The binder covers a patch of glycosyl hydrolase 108 where small hydrophobic side chains on a helix lie beside a broader stretch of helices and loops rich in arginine and lysine. Our starting design is a helical minibinder of 94 residues.

Target sequence: MATTDNPLIARVIDAILRAEGGYVNDPQDKGGETNYGITVAVARANGYTGPMRDLPVEVARAIYMARYITKPKFDQVLAIHAGIGAEVIDTGVNMGPHRAAEFLQRWLNGFNDTGARYPALFVDGRLGTQSLGALASFLTWRGQDGATVLLRALNGLQAARYLEITEANKTQRRFLFGWIKERVAM

Starting binder: SLSKSEKALKLVLEESERFVKKIKKGKVNAMVLDDHGEVSAFAYKNANKKDRREMRKILRLIKDELKSKVPDLPKNDDLEDILNASDDDLDDDD

The two are predicted to dock like this:
């Protein structure tokens, strides 16, 4: 089945589109016009040369799909395990796909007992065959508990990251409770 | 009538100016960084060797400014590929 037909992915992309809103052109903002949060420069980079007011939503969907789902290979994580895929996608939208991939790699290394279950991963934020293979091996090895424990672990790093952000910038501390409540699943 | 490469270099210059303003205002998050990386990669792909060298200089300065002002942002794969490719781009005379 095509990744574009996955209901979870569609809901994530629709949430991005809703959060970014429609056409905006503030002449005081040198950033220029946007539509669905897409700048002229990004639209041109993705092959759209028409008026930004008329940017088709399908073009914006494709941009966000590539950026947050297919380029980081989170669709392949989703195919291995729906829950783990959903978690890395959520972290990727909120903190960047590179960081979400790093979190996964770090935990797979950490759970690799004596290093004997799968090759140690370079923590480079780029999921390749070795990273995806390690995830599959981990889940096969640990069975039903594997996914539960890994999800808990990933949520742990996400929560720790939100805490670090607010420790570095105290004006954001008022948001921390809401971030944990709404974005860190247990 | 700008060439394809000159249009690409102009795009990097304009996008980088916009991005620096967001750095100065503390408004760079993961999505803003991803926008910058994607535009930079597109422009780099469409540039000749001379303009690619200029783009690498611009983008390296931006990376240094970003690292200085927003050290906790994750790496952006597109930007890293451009800058790491320039480190290995010595086998052809541009």
């Amino acid at each position: 089945m095509a990744t574009t037909d996955n209901p979870l992915i569609a809901r994530v992309i629709d949430a991005i589109l809703r959060a970014e809103g429609g056409y905006v052109n503030d002449p005081q903002d040198k950033g220029g016009e946007t539509n669905y949060g897409i700048t002229v420069a990004v639209a041109r980079a993705n092959g759209y040369t028409g008026p930004m007011r008329d940017l088709p939503v399908e073009v914006a969907r494709a941009i966000y799909m590539a950026r947050y789902i297919t380029k980081p290979k989170f669709d392949q994580v989703l195919a291995i395990h729906a829950g783990i895929g959903a978690e890395v996608i959520d972290t990727g939208v909120n903190m960047g796909p590179h960081r979400a991939a790093e979190f996964l790699q770090r935990w797979l290394n950490g759970f690799n007992d004596t290093g004997a279950r799968y090759p140690a991963l370079f923590v480079d934020g780029r999921l390749g065959t070795q990273s995806l293979g390690a995830l599959a091996s981990f889940l096969t090895w640990r069975g039903q508990d594997g996914a539960t424990v890994l999800l808990r672990a990933l949520n742990g790093l996400q929560a720790a990251r939100y805490l670090e952000i607010t420790e570095a910038n105290k004006t954001q501390r008022r948001f921390l409770f809401g971030w944990i409540k709404e974005r860190v699943a247990m | 009538s700008l060439s394809k490469s000159e249009k690409a270099l102009k795009l990097v210059l304009e996008e980088s100016e916009r991005f620096v303003k967001k750095i100065k205002k503390g408004k760079v998050n993961a999505m803003v960084l991803d926008d910058h990386g994607e535009v930079s990669a597109f422009a780099y792909k469409n540039a000749n060797k001379k303009d690619r060298r200029e783009m690498r200089k611009i983008l390296r300065l931006i990376k240094d400014e970003l690292k200085s002002k927003v050290p906790d942002l994750p790496k952006n794969d597109d930007l890293e590929d451009i800058l790491n490719a320039s480190d290995d781009d010595l086998d052809d005379d541009d």

All structures and binding outcomes here are computed predictions, not experimental measurements. Each candidate is compared with the parent, the best design so far.

## Position 15

Is E15S expected to raise or lower affinity? It is expected to lower it sharply. Glu15, in the binder's first helix, only grazes target Ala41, yet with serine there is no reliable bound arrangement. So slight a contact does not explain the loss, and the parent stays.

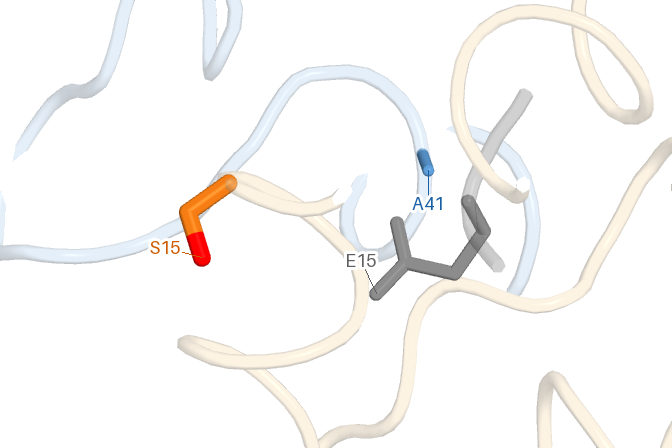
E15S overlaid on the parent's pose, with the old side chain gray, the new one orange and target Ala41 blue. In every panel, a dashed line is a polar contact in that particular model; the text follows the consensus of the predictions, so the two can differ.

## Position 42

Briefly, what does F42D do to binding? It is predicted to impair it severely. Phe42, in binder helix 2, rests against target Ala45, while the aspartate variant finds no convincing placement. A short, charged side chain probably makes a poor cover for this hydrophobic spot. Phe42 stays.

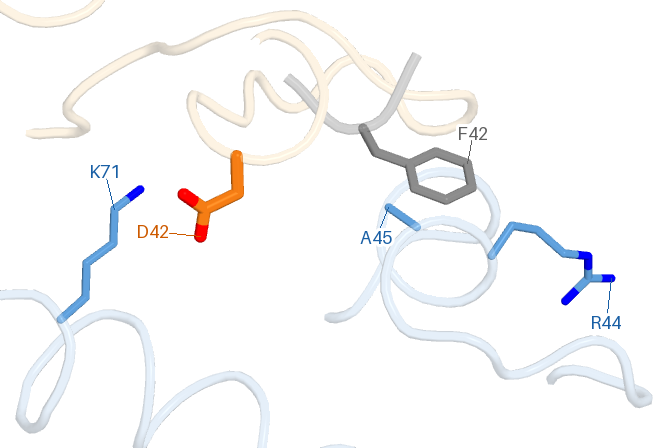
F42D overlaid on the parent's pose, with target Arg44, Ala45 and Lys71.

## Positions 30 and 74

Can we make A30E/P74V without losing binding? No, predicted binding drops steeply. Binder Ala30, in helix 2, brushes target Met95 and Gly96, and binder Pro74, in a loop, leans on target Arg99. With both edits, the binder's placement becomes uncertain. Crowding by glutamate or a reshaped loop could be responsible, but we cannot separate the two, and neither edit is kept.

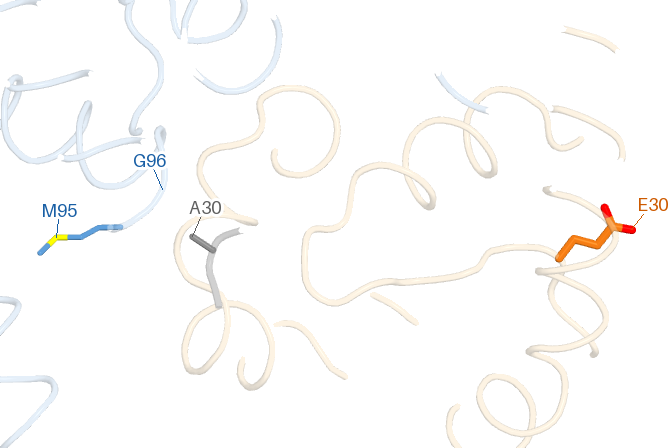
A30E overlaid on the parent's pose, with target Met95 and Gly96.

## Position 77

What is the likely effect of D77Q? No real change in predicted binding. Asp77, in binder helix 4, lies against target Arg126, forming a salt bridge and a backbone hydrogen bond. Glutamine keeps only the packing but hydrogen-bonds to target His98. New contacts elsewhere, with target Glu20, Tyr68 and Met95, may also compensate. The parent stays.

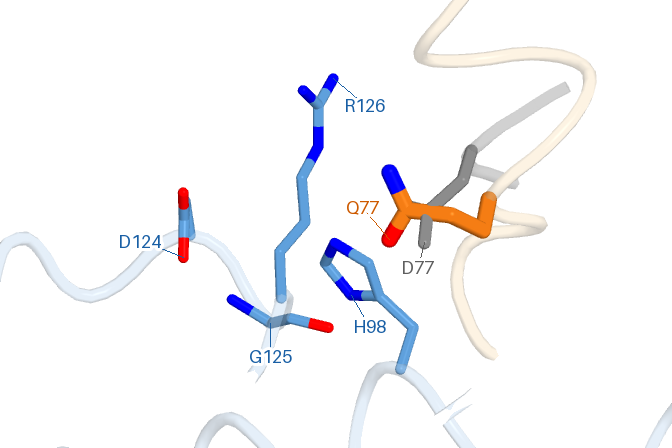
D77Q with target His98, Asp124, Gly125 and Arg126.

## Position 84

Does N84Y gain or lose affinity relative to the parent? It is predicted to gain. Neither asparagine nor tyrosine at this site in binder helix 4 makes lasting contact with the target, so the interface offers no explanation. N84Y is carried forward.

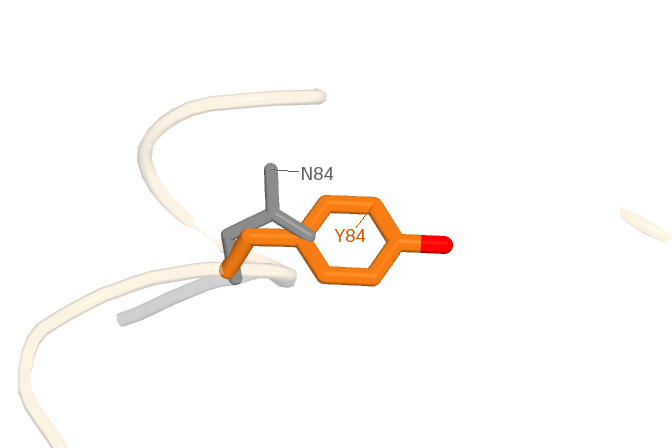
N84Y, with no target residue near enough to draw.

## Position 34

Should we expect D34A to strengthen or weaken binding? It is expected to strengthen it. In binder helix 2, both aspartate and alanine sit against target Arg67. Elsewhere, binder Glu15 settles onto target Ala41, and binder Glu38 loses its hydrogen bond to target Asn46. Asp34 forms no salt bridge with the target, so alanine may offer the same packing without crowding another acid beside the binder's Asp35 and Glu38. We keep D34A.

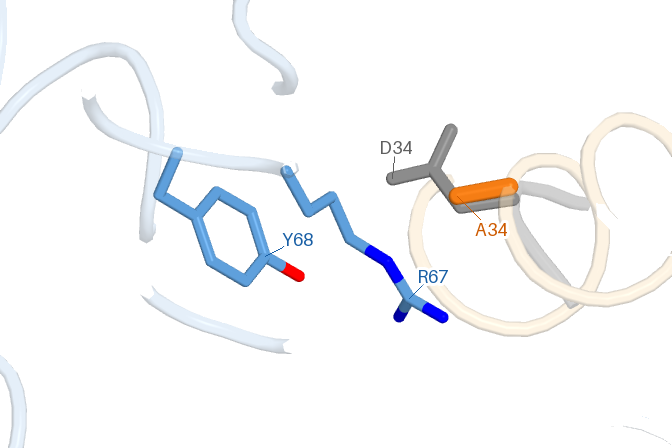
D34A with target Arg67 and Tyr68.

## Position 77 again

In brief, how does D77E affect binding? No real effect is predicted. In this parent, binder Asp77 hydrogen-bonds to target His98 as well as engaging target Arg126. Glutamate gives up that bond and the backbone hydrogen bond to Arg126, while preserving the packing and salt bridge. Those hydrogen bonds therefore seem dispensable. Asp77 stays.

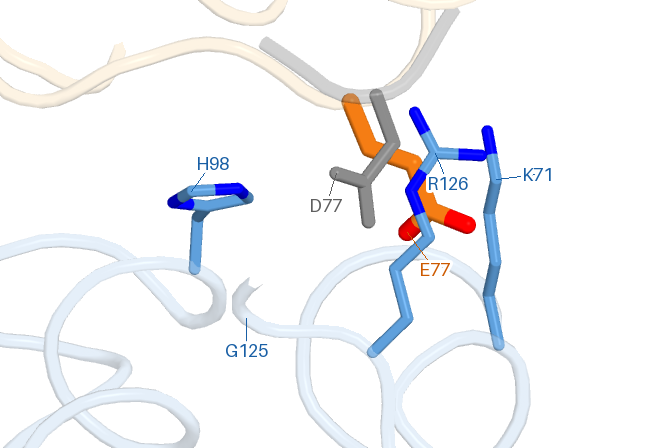
D77E with target Lys71, His98, Gly125 and Arg126.

## Position 31

Can we introduce M31K without sacrificing binding? Yes, binding is predicted to improve. Met31, in binder helix 2, touches target Glu20 and Tyr68. Lysine lies against target Glu20 and Gly37 and hydrogen-bonds to the Gly37 backbone. Its long chain and amino tip plausibly suit this polar site well enough to outweigh the nearby positive charge of target Arg67. M31K joins the parent.

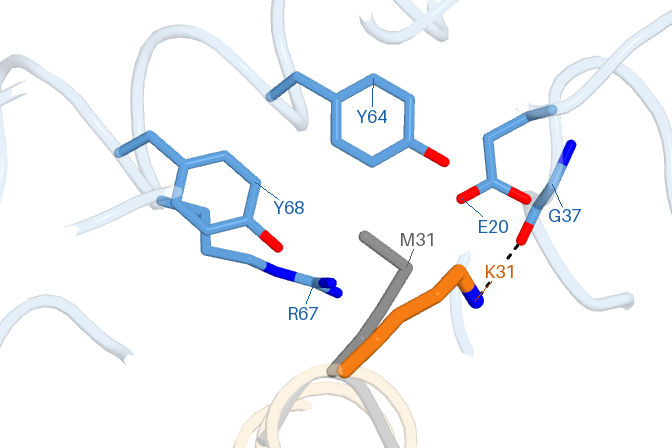
M31K with target Glu20, Gly37, Arg67 and Tyr68.

## Position 38

What is E38G likely to do? It brings a large predicted loss of binding. Glu38, in binder helix 2, forms a salt bridge with target Arg67, whereas glycine has no stable contact. Losing the charge pair probably matters, and glycine's flexibility may also loosen the helix. Glu38 stays.

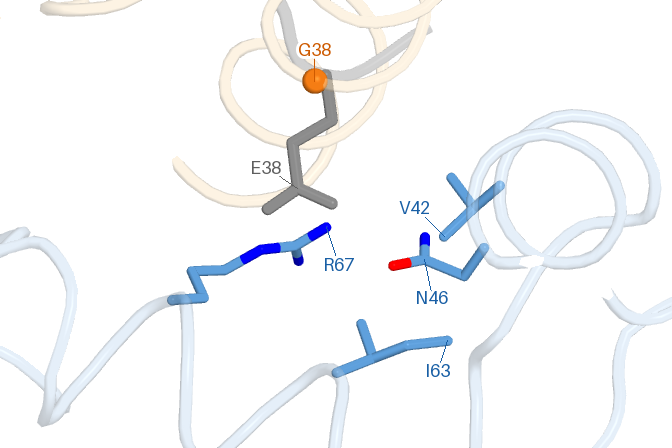
E38G with target Val42, Asn46, Ile63 and Arg67.

## Positions 13 and 36

Against the parent, does L13K/H36Y lose or gain affinity? Its computed affinity rises. These sites, in binder helices 1 and 2 respectively, have no persistent target contact before or after. An effect on the binder's own fold is possible, but the contacts do not explain the gain, and neither edit can take the credit alone. Both go forward.

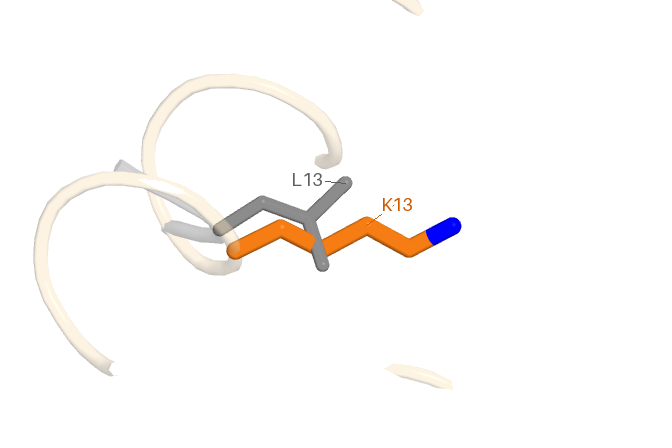
L13K, with no target residue close enough to show.

## Position 31 again

Is K31N expected to enhance or reduce affinity? It is expected to reduce it. The binder's new asparagine hydrogen-bonds to target Tyr68 but lacks lysine's contacts with target Glu20 and Gly37. It seems too short to reach them, and the new bond apparently does not make up the difference. Lys31 stays.

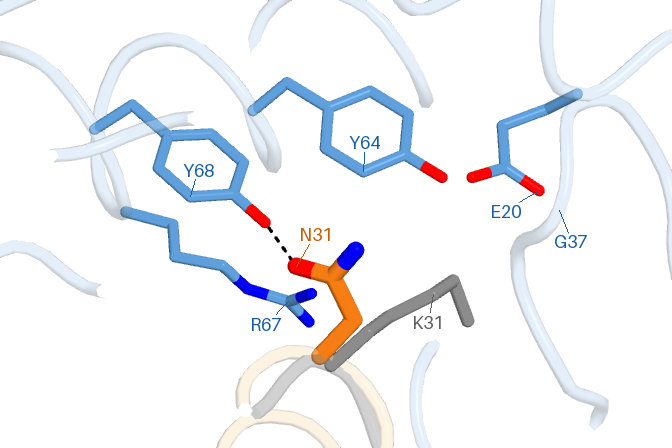
K31N with target Glu20, Gly37, Arg67 and Tyr68.

## Position 42 again

And F42W, in short? Predicted binding is about the same. Like binder Phe42, tryptophan covers target Ala45, and it adds a hydrogen bond to that residue's backbone. Taken with the aspartate result, this suggests that hydrophobic coverage is what counts here. The parent is unchanged.

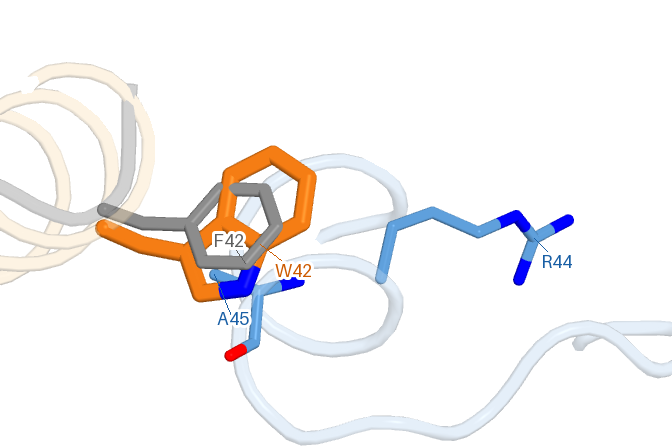
F42W with target Arg44 and Ala45.

## Threonine at position 31

Can we use K31T without giving up binding? No, binding is predicted to drop. Threonine loses lysine's hold on target Glu20 and Gly37 and only skims target Arg67 and Tyr68. Binder Asp77 also loses its backbone hydrogen bond to target Arg126. As with asparagine, insufficient reach is a reasonable reading, and we retain Lys31.

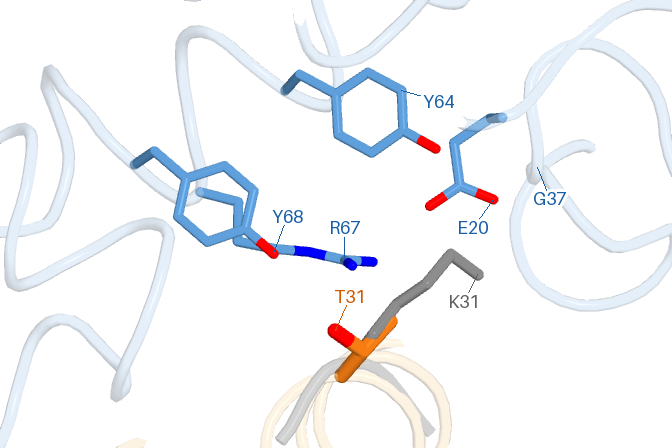
K31T with target Glu20, Gly37, Arg67 and Tyr68.

## Position 74

What is the likely result of P74E? Essentially no change in modelled binding. The binder's loop trades proline's packing against target Arg99 for a faint touch on target His98, and binder Asp72 loses its backbone hydrogen bonds to target Arg99 and Arg161.

In return, salt bridges form from binder Lys75 to target Glu102 and from binder Glu80 to target Arg126, and binder Lys31 no longer sits close to target Arg67. These changes appear to cancel, and Pro74 stays.

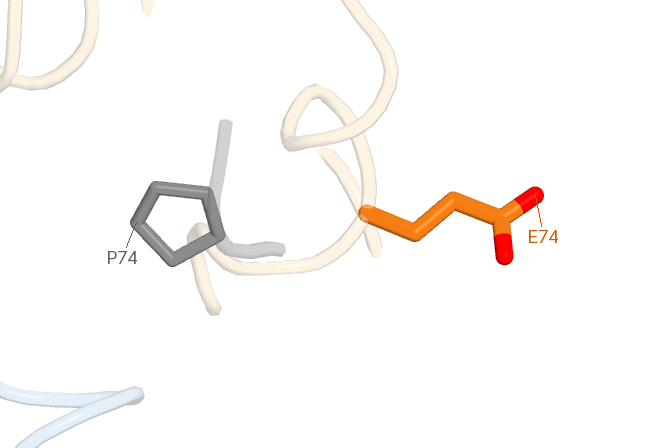
P74E, with the parent overlaid on the new pose and no target residue near enough to draw.

## Position 22

Does K22Y gain or lose affinity? Neither, by prediction. Lys22, in binder helix 1, has no regular partner on the target, while tyrosine hydrogen-bonds to target Asp29. Such a bond may do little more than replace bonds to water. The edit is not kept.

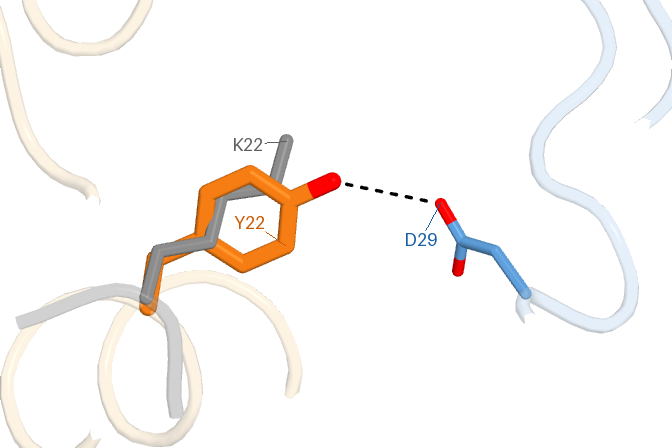
K22Y with target Asp29.

## Position 80

Do we expect E80Q to increase or decrease affinity? It is expected to do neither. Glutamate and glutamine at this site in binder helix 4 both make only glancing contact with target Arg126, so the charge probably contributes little. The parent stays.

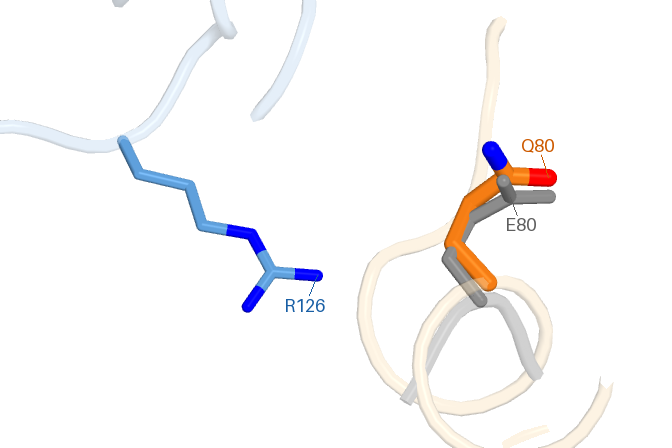
E80Q with target Arg126.

## What the predictions favor

The best design overall carries L13K/M31K/D34A/H36Y/N84Y. It is predicted to bind far better than the starting design, with a confidently modelled interface.

Final binder: SLSKSEKALKLVKEESERFVKKIKKGKVNAKVLADYGEVSAFAYKNANKKDRREMRKILRLIKDELKSKVPDLPKNDDLEDILYASDDDLDDDD

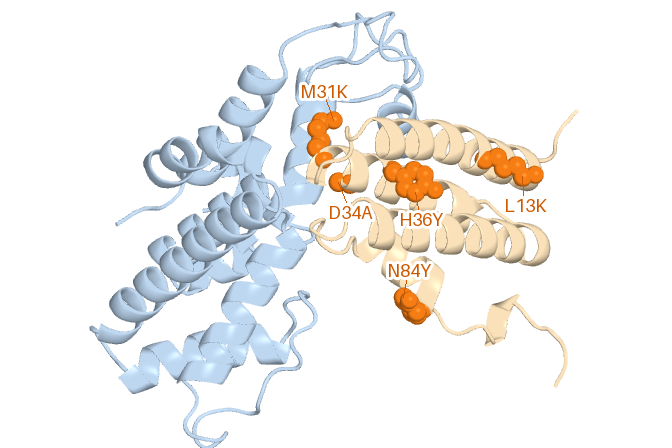
The final complex, with the target pale blue, the binder pale orange and the side chains that differ from the start as orange spheres.

Along binder helix 2, the predictions favor an aromatic side chain at position 42 over target Ala45, glutamate at 38 paired with target Arg67, and alanine over aspartate at 34. At position 31 they favor lysine, which reaches target Glu20 and Gly37. Binder Asp35 also pairs with target Arg67, and binder Val39 covers target Ala41 and Val42, though neither position is tested by an edit.

Farther along the binder, Asp72 pairs with target Arg161, Asp78 with target Lys71, and Asp77 and Asp81 with target Arg126. Acids suit this basic surface, but the single edits at binder positions 74, 77 and 80 suggest some latitude. The predictions also favor binder Glu15, Tyr84 and the Lys13 and Tyr36 pair, for reasons the contacts leave open.

The binder choices they disfavor are serine at 15, short polar side chains at 31, glycine at 38, aspartate at 42 and the A30E/P74V combination. An extra hydrogen bond is no guarantee of a predicted gain. What this target appears to reward is hydrophobic cover over Ala45, a well-placed acid at Arg67 and a long, positively charged side chain reaching toward Glu20 and Gly37.